# Fitting a nanobody to a PAC domain-containing protein

A helical aspartate stands out in this site on the target, a PAC domain-containing protein: the starting nanobody meets it with hydrogen bonds, a salt bridge and a tyrosine ring. All structures and changes in binding described here are predicted, not measured.

Target sequence: MDILDKYIKFLDFLVEFLGKDTEVVLQDFRNGFDHSVVYIKNNLSGRKKGAPATDFVMDVFKSKIYLHKDYIVNYRTKSLNGMQLYSSSFFIKENNKLIGMICLNTDKSKILKLKNLFEASLKIIDEETTIEYIDDDEELVKETFFSNSENLIDAVILEETQGKDISKYPLTKDEKVAIVRSLYQKEFFNLKNSIEKLANVFSMSEVSIYKYIQQVKSEQ

Starting nanobody: EVQLVESGGGLVQAGGSLRLSCAASGFIFRKSQMGWYRQAPGKQRVVVASIIGEEYNRYSNSVKGRFTISRDNAKNTVYLQMNSLKPEDTAVYYCAKPGYLTTLNGVILYVYWGQGTQVTVSS

A model of the two together, with the target as the first chain:
Amino acid sequence: MDILDKYIKFLDFLVEFLGKDTEVVLQDFRNGFDHSVVYIKNNLSGRKKGAPATDFVMDVFKSKIYLHKDYIVNYRTKSLNGMQLYSSSFFIKENNKLIGMICLNTDKSKILKLKNLFEASLKIIDEETTIEYIDDDEELVKETFFSNSENLIDAVILEETQGKDISKYPLTKDEKVAIVRSLYQKEFFNLKNSIEKLANVFSMSEVSIYKYIQQVKSEQ
Amino acid sequence: EVQLVESGGGLVQAGGSLRLSCAASGFIFRKSQMGWYRQAPGKQRVVVASIIGEEYNRYSNSVKGRFTISRDNAKNTVYLQMNSLKPEDTAVYYCAKPGYLTTLNGVILYVYWGQGTQVTVSS
């Protein structure tokens, strides 16, 4: 039997256990990426069997993270309708080649709505500020998501250096400028302690980081 | 470097139509989810429509039946056809794509944005 067929009964079990708020997907990469979805239940995006692989899968193949891990859990993804989902992936490998992937995508929008209402209620008690609430017809999605500032720095370094391992190969001045430019465009320096965090990553003073920021500002 | 450049906005009377375009570069366009978002004055940026491949698209409830997202992979361009425009559609419209970086420390989700194009719908 085909190696991926072994997962079908297990996936049916997971679908039943995890409930309707979790989309369960099996992708088969052996024939390319254009029709890689071969199993999908509880879809959150309206995708069907035969759907293509997209941005996350492309990055997994670029990074080759599957050579170092068998799975990744509890990361955020973006659904077809722009909602952020909590996702997990299990890598199916044959001779260190990534041949398939199980993806679990959980919609936590109801819990996030409850969280936002609770936070708004606390603001009424503590402050006289305008209450923000979520429209039930369209989910309010904050598009300034970064899991934390260090993870954003790591992402920009990998993007701007095409995957350089900075523990082995120090960043050049030109690379540091490019990284700062990208972070500036992403509004990173509006985050608390952002200059200090980048200084630590670059092994530089905060004054030096500020000088790079001023250089990037003058280019605008 | 990922670049998204919107065009096609402007002033239009209620009931009118506009077609927005987003020229994309710096990534393998046909393999990326693309989306349109909008931000009305004083409000948060919200999704309008998104598309995966050529046939998997979704719309916010406020624009279903009036707006159509499409893409031309040969031209690396995503479109938003906006029909039956209403004053509440007035906003800056942004082309967007998700990005992911898988590191040893985790997976980072972020969004690449265009600069936006203003759409104003008069009464």
């Amino acid at each position: 039997m085909d190696i991926l067929d072994k997962y079908i009964k297990f996936l049916d079990f997971l679908v039943e256990f995890l409930g309707k708020d979790t989309e369960v997907v099996l992708q088969d990469f052996r024939n390319g990426f254009d029709h890689s979805v071969v199993y999908i239940k509880n879809n959150l995006s309206g995708r069907k069997k035969g759907a293509p692989a997209t941005d996350f899968v492309m990055d997994v193949f670029k990074s080759k993270i599957y050579l170092h891990k068998d799975y990744i859990v509890n990361y955020r993804t973006k659904s077809l309708n722009g909602m952020q989902l909590y996702s997990s992936s299990f890598f199916i490998k044959e001779n260190n080649k990534l041949i398939g992937m199980i993806c679990l995508n959980t919609d936590k929008s109801k819990i996030l709505k409850l969280k936002n209402l609770f936070e708004a209620s606390l603001k009424i008690i503590d402050e006289e500020t305008t209450i923000e609430y979520i429209d039930d017809d369209e989910e309010l999605v904050k598009e300034t998501f970064f899991s934390n500032s260090e993870n954003l720095i790591d992402a920009v370094i990998l993007e701007e250096t095409q995957g350089k391992d900075i523990s082995k190969y120090p960043l050049t001045k030109d690379e540091k400028v490019a990284i700062v430019r990208s972070l500036y465009q992403k509004e990173f320096f509006n985050l608390k302690n952002s200059i200090e965090k980048l200084a630590n990553v670059f092994s530089m003073s905060e004054v030096s980081i500020y000088k790079y920021i001023q250089q990037v500002k003058s280019e605008q | 470097e990922v670049q998204l450049v919107e065009s096609g906005g402007g002033l239009v009377q209620a009931g009118g139509s506009l077609r927005l375009s987003c020229a994309a570069s710096g990534f393998i366009f046909r393999k990326s989810q693309m989306g349109w978002y909008r931000q009305a004055p004083g409000k948060q940026r919200v999704v309008v429509a998104s598309i995966i491949g050529e046939e998997y698209n979704r719309y916010s409830n406020s624009v279903k039946g009036r707006f159509t997202i499409s893409r031309d992979n040969a031209k690396n361009t995503v479109y938003l056809q906006m029909n039956s425009l209403k004053p509440e559609d007035t906003a800056v419209y942004y082309c967007a794509k998700p990005g992911y970086l898988t590191t040893l420390n985790g997976v980072i989700l972020y969004v690449y944005w265009g600069q936006g194009t203003q759409v104003t719908v008069s009464s």

That aspartate is target D55. Numbering runs sequentially along each chain, with no antibody scheme. Every mutation is in the binder, and each candidate is made from and compared with the parent, the best design so far.

## Candidate 1

Q: Categorise K31→Y: affinity-enhancing, affinity-reducing or affinity-neutral.

A: Strongly affinity-enhancing, by prediction, and it becomes the parent. In CDR1, lysine touches only target M58. Tyrosine keeps that contact, adds packing against target F33 and D34, and hydrogen-bonds to D34. Its ring and hydroxyl probably suit this partly greasy, partly polar patch.

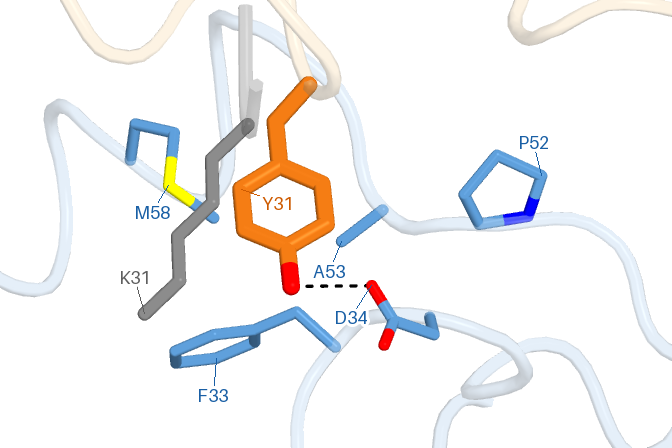
K31→Y by target F33, D34 and M58, with the old side chain gray, the new one orange and target residues blue. Dashes in these pictures mark polar contacts in a single prediction; a bond that most other predictions lack is treated as absent in the text.

## Candidate 2

Q: Is N105→D + I108→H worth pursuing for binding?

A: No, it is predicted to bind far worse. In the parent's CDR3, N105 has no lasting target contact and I108 rests on target N151. The candidate cannot be placed reliably, so contacts cannot show whether the added charge or the lost isoleucine matters.

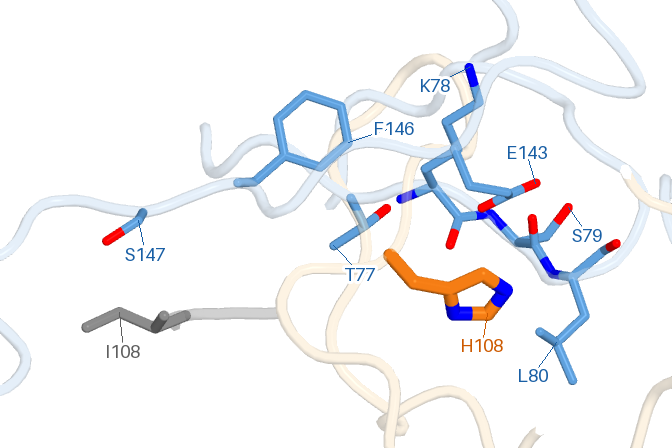
I108→H overlaid on the parent's pose, with target K78, E143 and F146.

## Candidate 3

Q: Characterise the effect of Y100→H on binding.

A: Unfavourable: modelled binding suffers greatly. The CDR3 tyrosine lies against target D55, F56, D59 and T77. Histidine keeps the helix contacts but loses T77 on the strand, and the binder shifts. The smaller ring seems unable to span both.

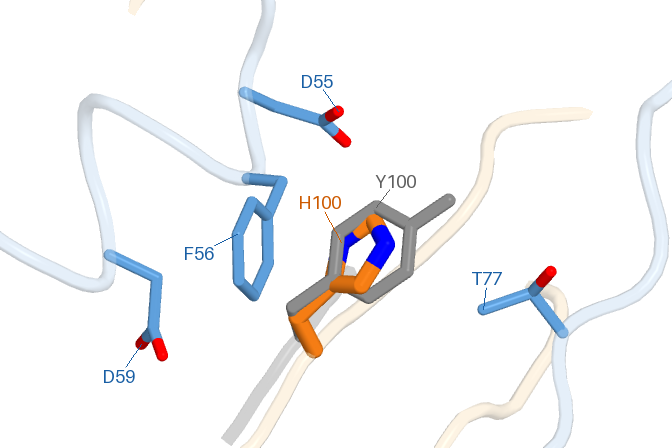
Y100→H with target D55, F56, D59 and T77.

## Candidate 4

Q: Does S32→Q + L109→W bind less well than the parent?

A: Yes, far less well in the prediction. In CDR1, glutamine touches target D55 but lacks serine's hydrogen bond to it. In CDR3, tryptophan keeps target T77 and K78, loses F146 and bonds to the K78 backbone. The binder moves, and its Q33 and P98 also let go of D55. That disruption may outweigh new contacts elsewhere, though neither mutation is tested alone.

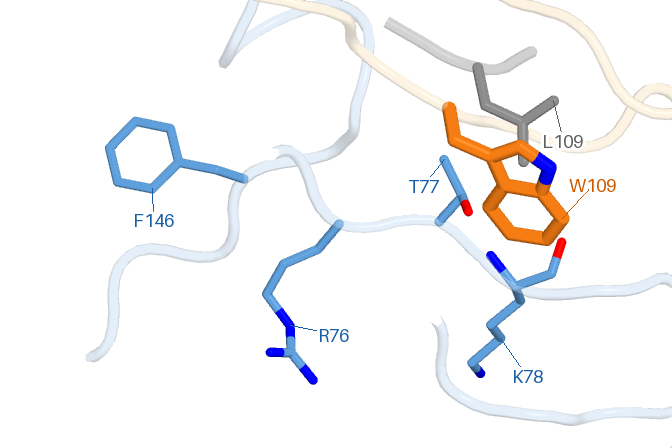
L109→W with target R76, T77, K78 and F146.

## Candidate 5

Q: Is S32→K + G106→E affinity-enhancing, affinity-reducing or affinity-neutral?

A: Sharply affinity-reducing, as computed. Binder S32 hydrogen-bonds to target D55, while G106 in CDR3 makes no persistent contact. Long, charged side chains may not fit at these small positions, but with no trustworthy structure for the candidate, that is conjecture.

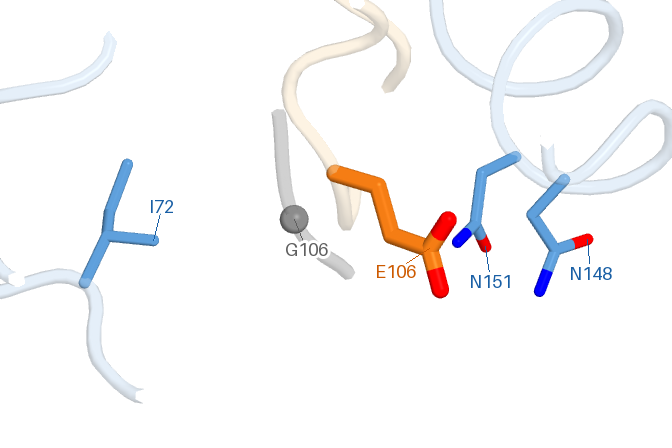
G106→E overlaid on the parent's pose, with target I72, N148 and N151.

## Candidate 6

Q: Does P98→E merit pursuing for binding?

A: No, it is expected to bind worse. This CDR3 proline sits against target D55, whereas glutamate touches target K78 without forming a salt bridge. Proline's rigid, uncharged ring may help hold the loop beside the aspartate.

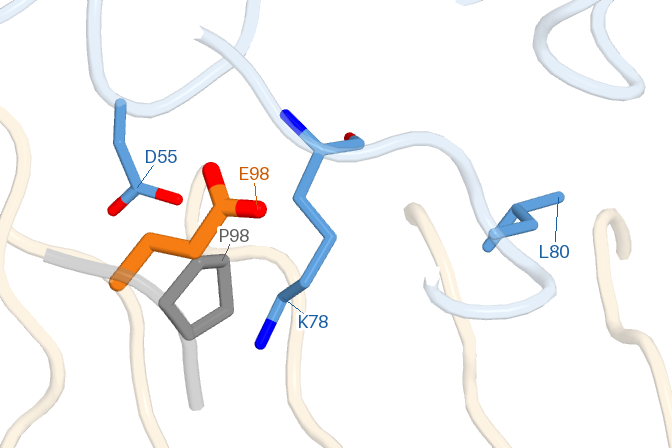
P98→E with target D55, K78 and L80.

## Candidate 7

Q: Characterise what V107→W + I108→Y does to binding.

A: Unfavourable: predicted binding falls steeply. In the parent's CDR3, V107 nestles among target F56, I72 and Y75, and I108 meets target N151. Two large rings might crowd the loop, but the candidate's placement is too uncertain to tell.

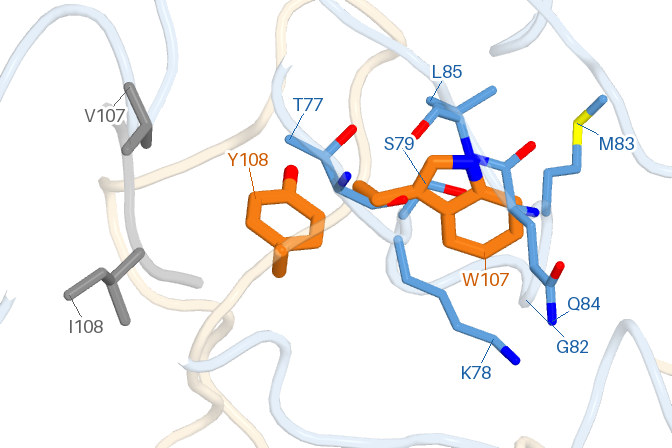
V107→W + I108→Y overlaid on the parent's pose, with target T77, K78 and Q84.

## Candidate 8

Q: Does the R30→S candidate bind less well than the parent?

A: Yes, its computed binding is weaker. Arginine in CDR1 forms a salt bridge with target D34. Short, neutral serine keeps no regular contact, so the lost charge pair is the likely cost.

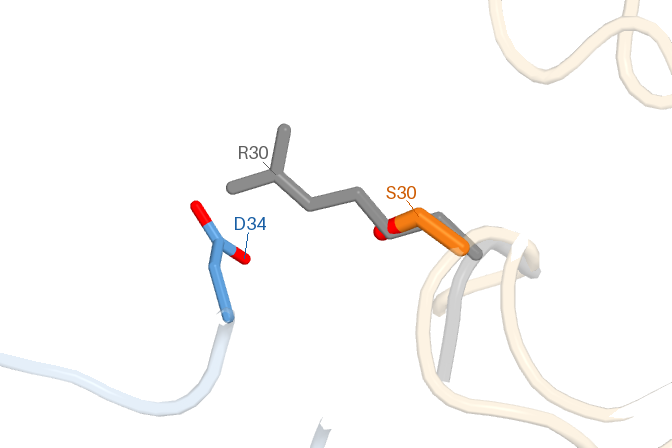
R30→S with target D34.

## Candidate 9

Q: Categorise Y31→R + S50→L: does it enhance affinity, reduce it or leave it alone?

A: It greatly reduces predicted affinity. Arginine replaces the ring that covers target F33, D34 and M58, and leucine enlarges a CDR2 serine already touching target L80. Either could hurt, and no dependable pose emerges to separate them.

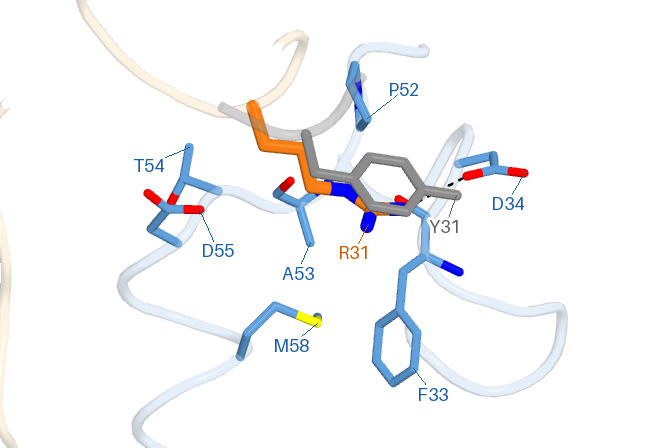
Y31→R with target F33, D34, D55 and M58.

## Candidate 10

Q: Is N57→T + R58→Y worth pursuing for binding?

A: Yes, it is predicted to bind better, and both CDR2 mutations pass into the parent. Arginine touches target N81, while tyrosine covers L80 too, plausibly giving that leucine a flat, nonpolar partner. Binder L109 also gains target Q84. Binder position 57 has no stable contact either way, but an indirect contribution remains possible.

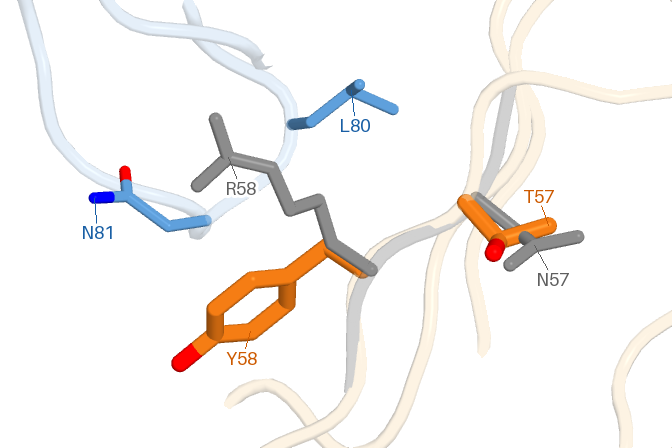
N57→T + R58→Y with target L80 and N81, the old binder overlaid on the new pose.

## Candidate 11

Q: Characterise the effect of V107→L on binding.

A: Neutral: modelled binding is about the same, and the parent stays. Leucine keeps target F56 and I72 and trades Y75 for V60 and I65. As the binder shifts, its T102 loses hydrogen bonds to target D59 while its Y100 gains one. Gains and losses appear to cancel.

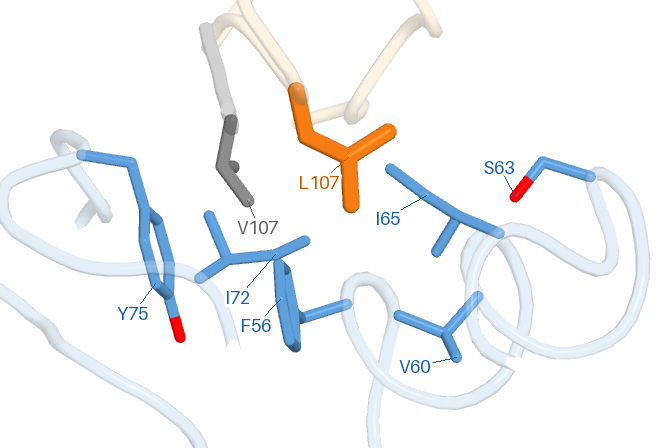
V107→L with target F56, V60, I65, I72 and Y75.

## Candidate 12

Q: Does the G53→Y candidate bind less well than the parent?

A: Yes, less well by prediction. The CDR2 glycine only grazes target P52. Tyrosine settles against it, but binder I52 loses that same contact, and binder P98 moves from target D55 to K78. The added bulk seems to displace useful packing.

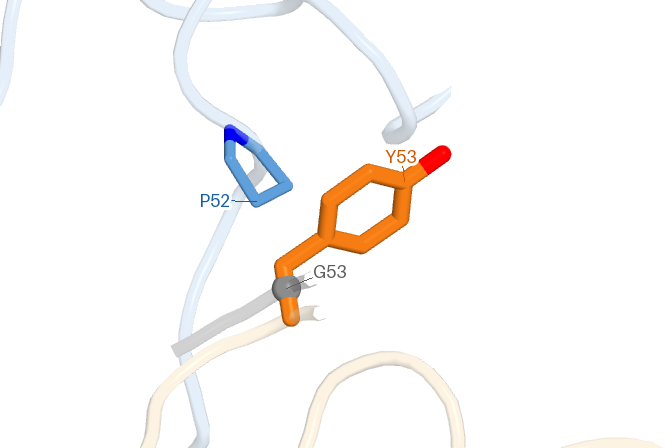
G53→Y with target P52.

## Candidate 13

Q: Categorise L101→E + V111→E by its effect on affinity.

A: Affinity-enhancing, as modelled, and it becomes the parent. In CDR3, E111 turns valine's simple contact with target K78 into a salt bridge, and binder P98 now reaches K78 too. Binder position 101 merely brushes target D59 before and after. The charge pair is the likelier cause, although neither mutation is isolated.

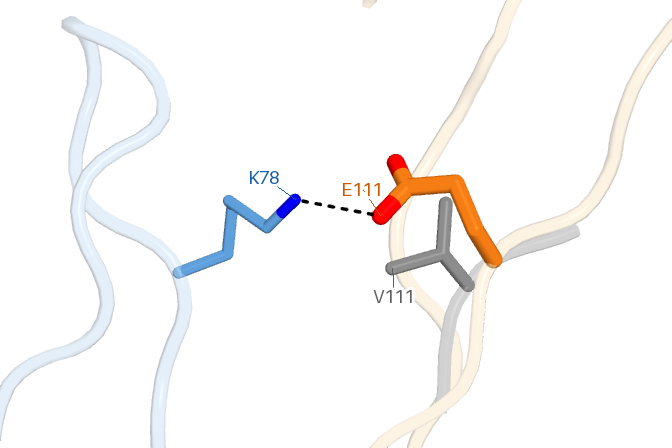
V111→E with target K78.

## Candidate 14

Q: Is P98→T + E101→D worth taking further for binding?

A: No, it is computed to bind worse. Threonine gives up proline's packing on target D55 and K78, scarcely reaching D55, and binder D101 brings its negative charge close to target D59. Binder S32 also loses its hydrogen bond to D55. A looser loop and repulsion may both contribute.

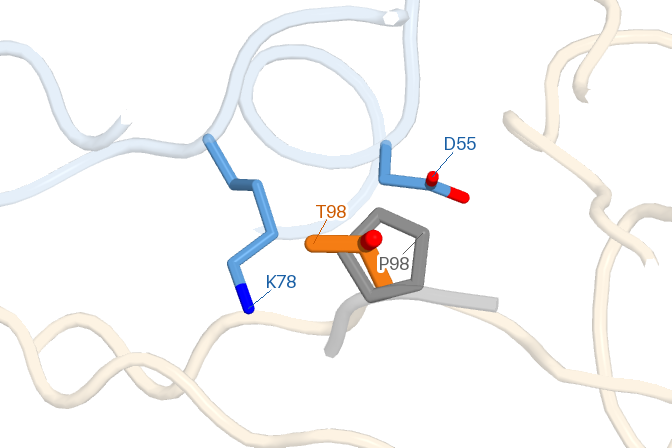
P98→T with target D55 and K78.

## What this target wants

The best design is candidate 13, carrying K31→Y + N57→T + R58→Y + L101→E + V111→E. It is predicted to bind far better than the start, with a confidently modelled interface.

Final nanobody: EVQLVESGGGLVQAGGSLRLSCAASGFIFRYSQMGWYRQAPGKQRVVVASIIGEEYTYYSNSVKGRFTISRDNAKNTVYLQMNSLKPEDTAVYYCAKPGYETTLNGVILYEYWGQGTQVTVSS

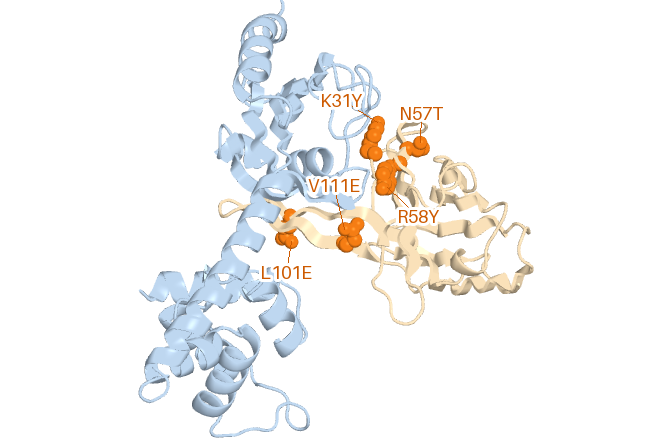
The final complex, target pale blue and binder pale orange, with side chains that differ from the start as orange spheres.

The predictions favour keeping binder S32, Q33, K97, P98 and Y100 around target D55, supplying hydrogen bonds, a positive charge and close-fitting rings. They favour tyrosine at binder position 31, facing target F33, D34 and M58, and probably at 58, facing target L80 and N81. Opposite charges also suit the site: binder R30 with target D34 and, less certainly, binder E111 with target K78. At binder position 107, valine and leucine serve the hydrophobic patch about equally.

The predictions disfavour shrinking binder Y100 to histidine, removing the R30 charge, replacing P98 or putting a large ring at G53. Larger side chains at binder position 32, aromatics at 107 and 108, and aspartate at 101 also look unpromising, though that evidence comes only from paired mutations.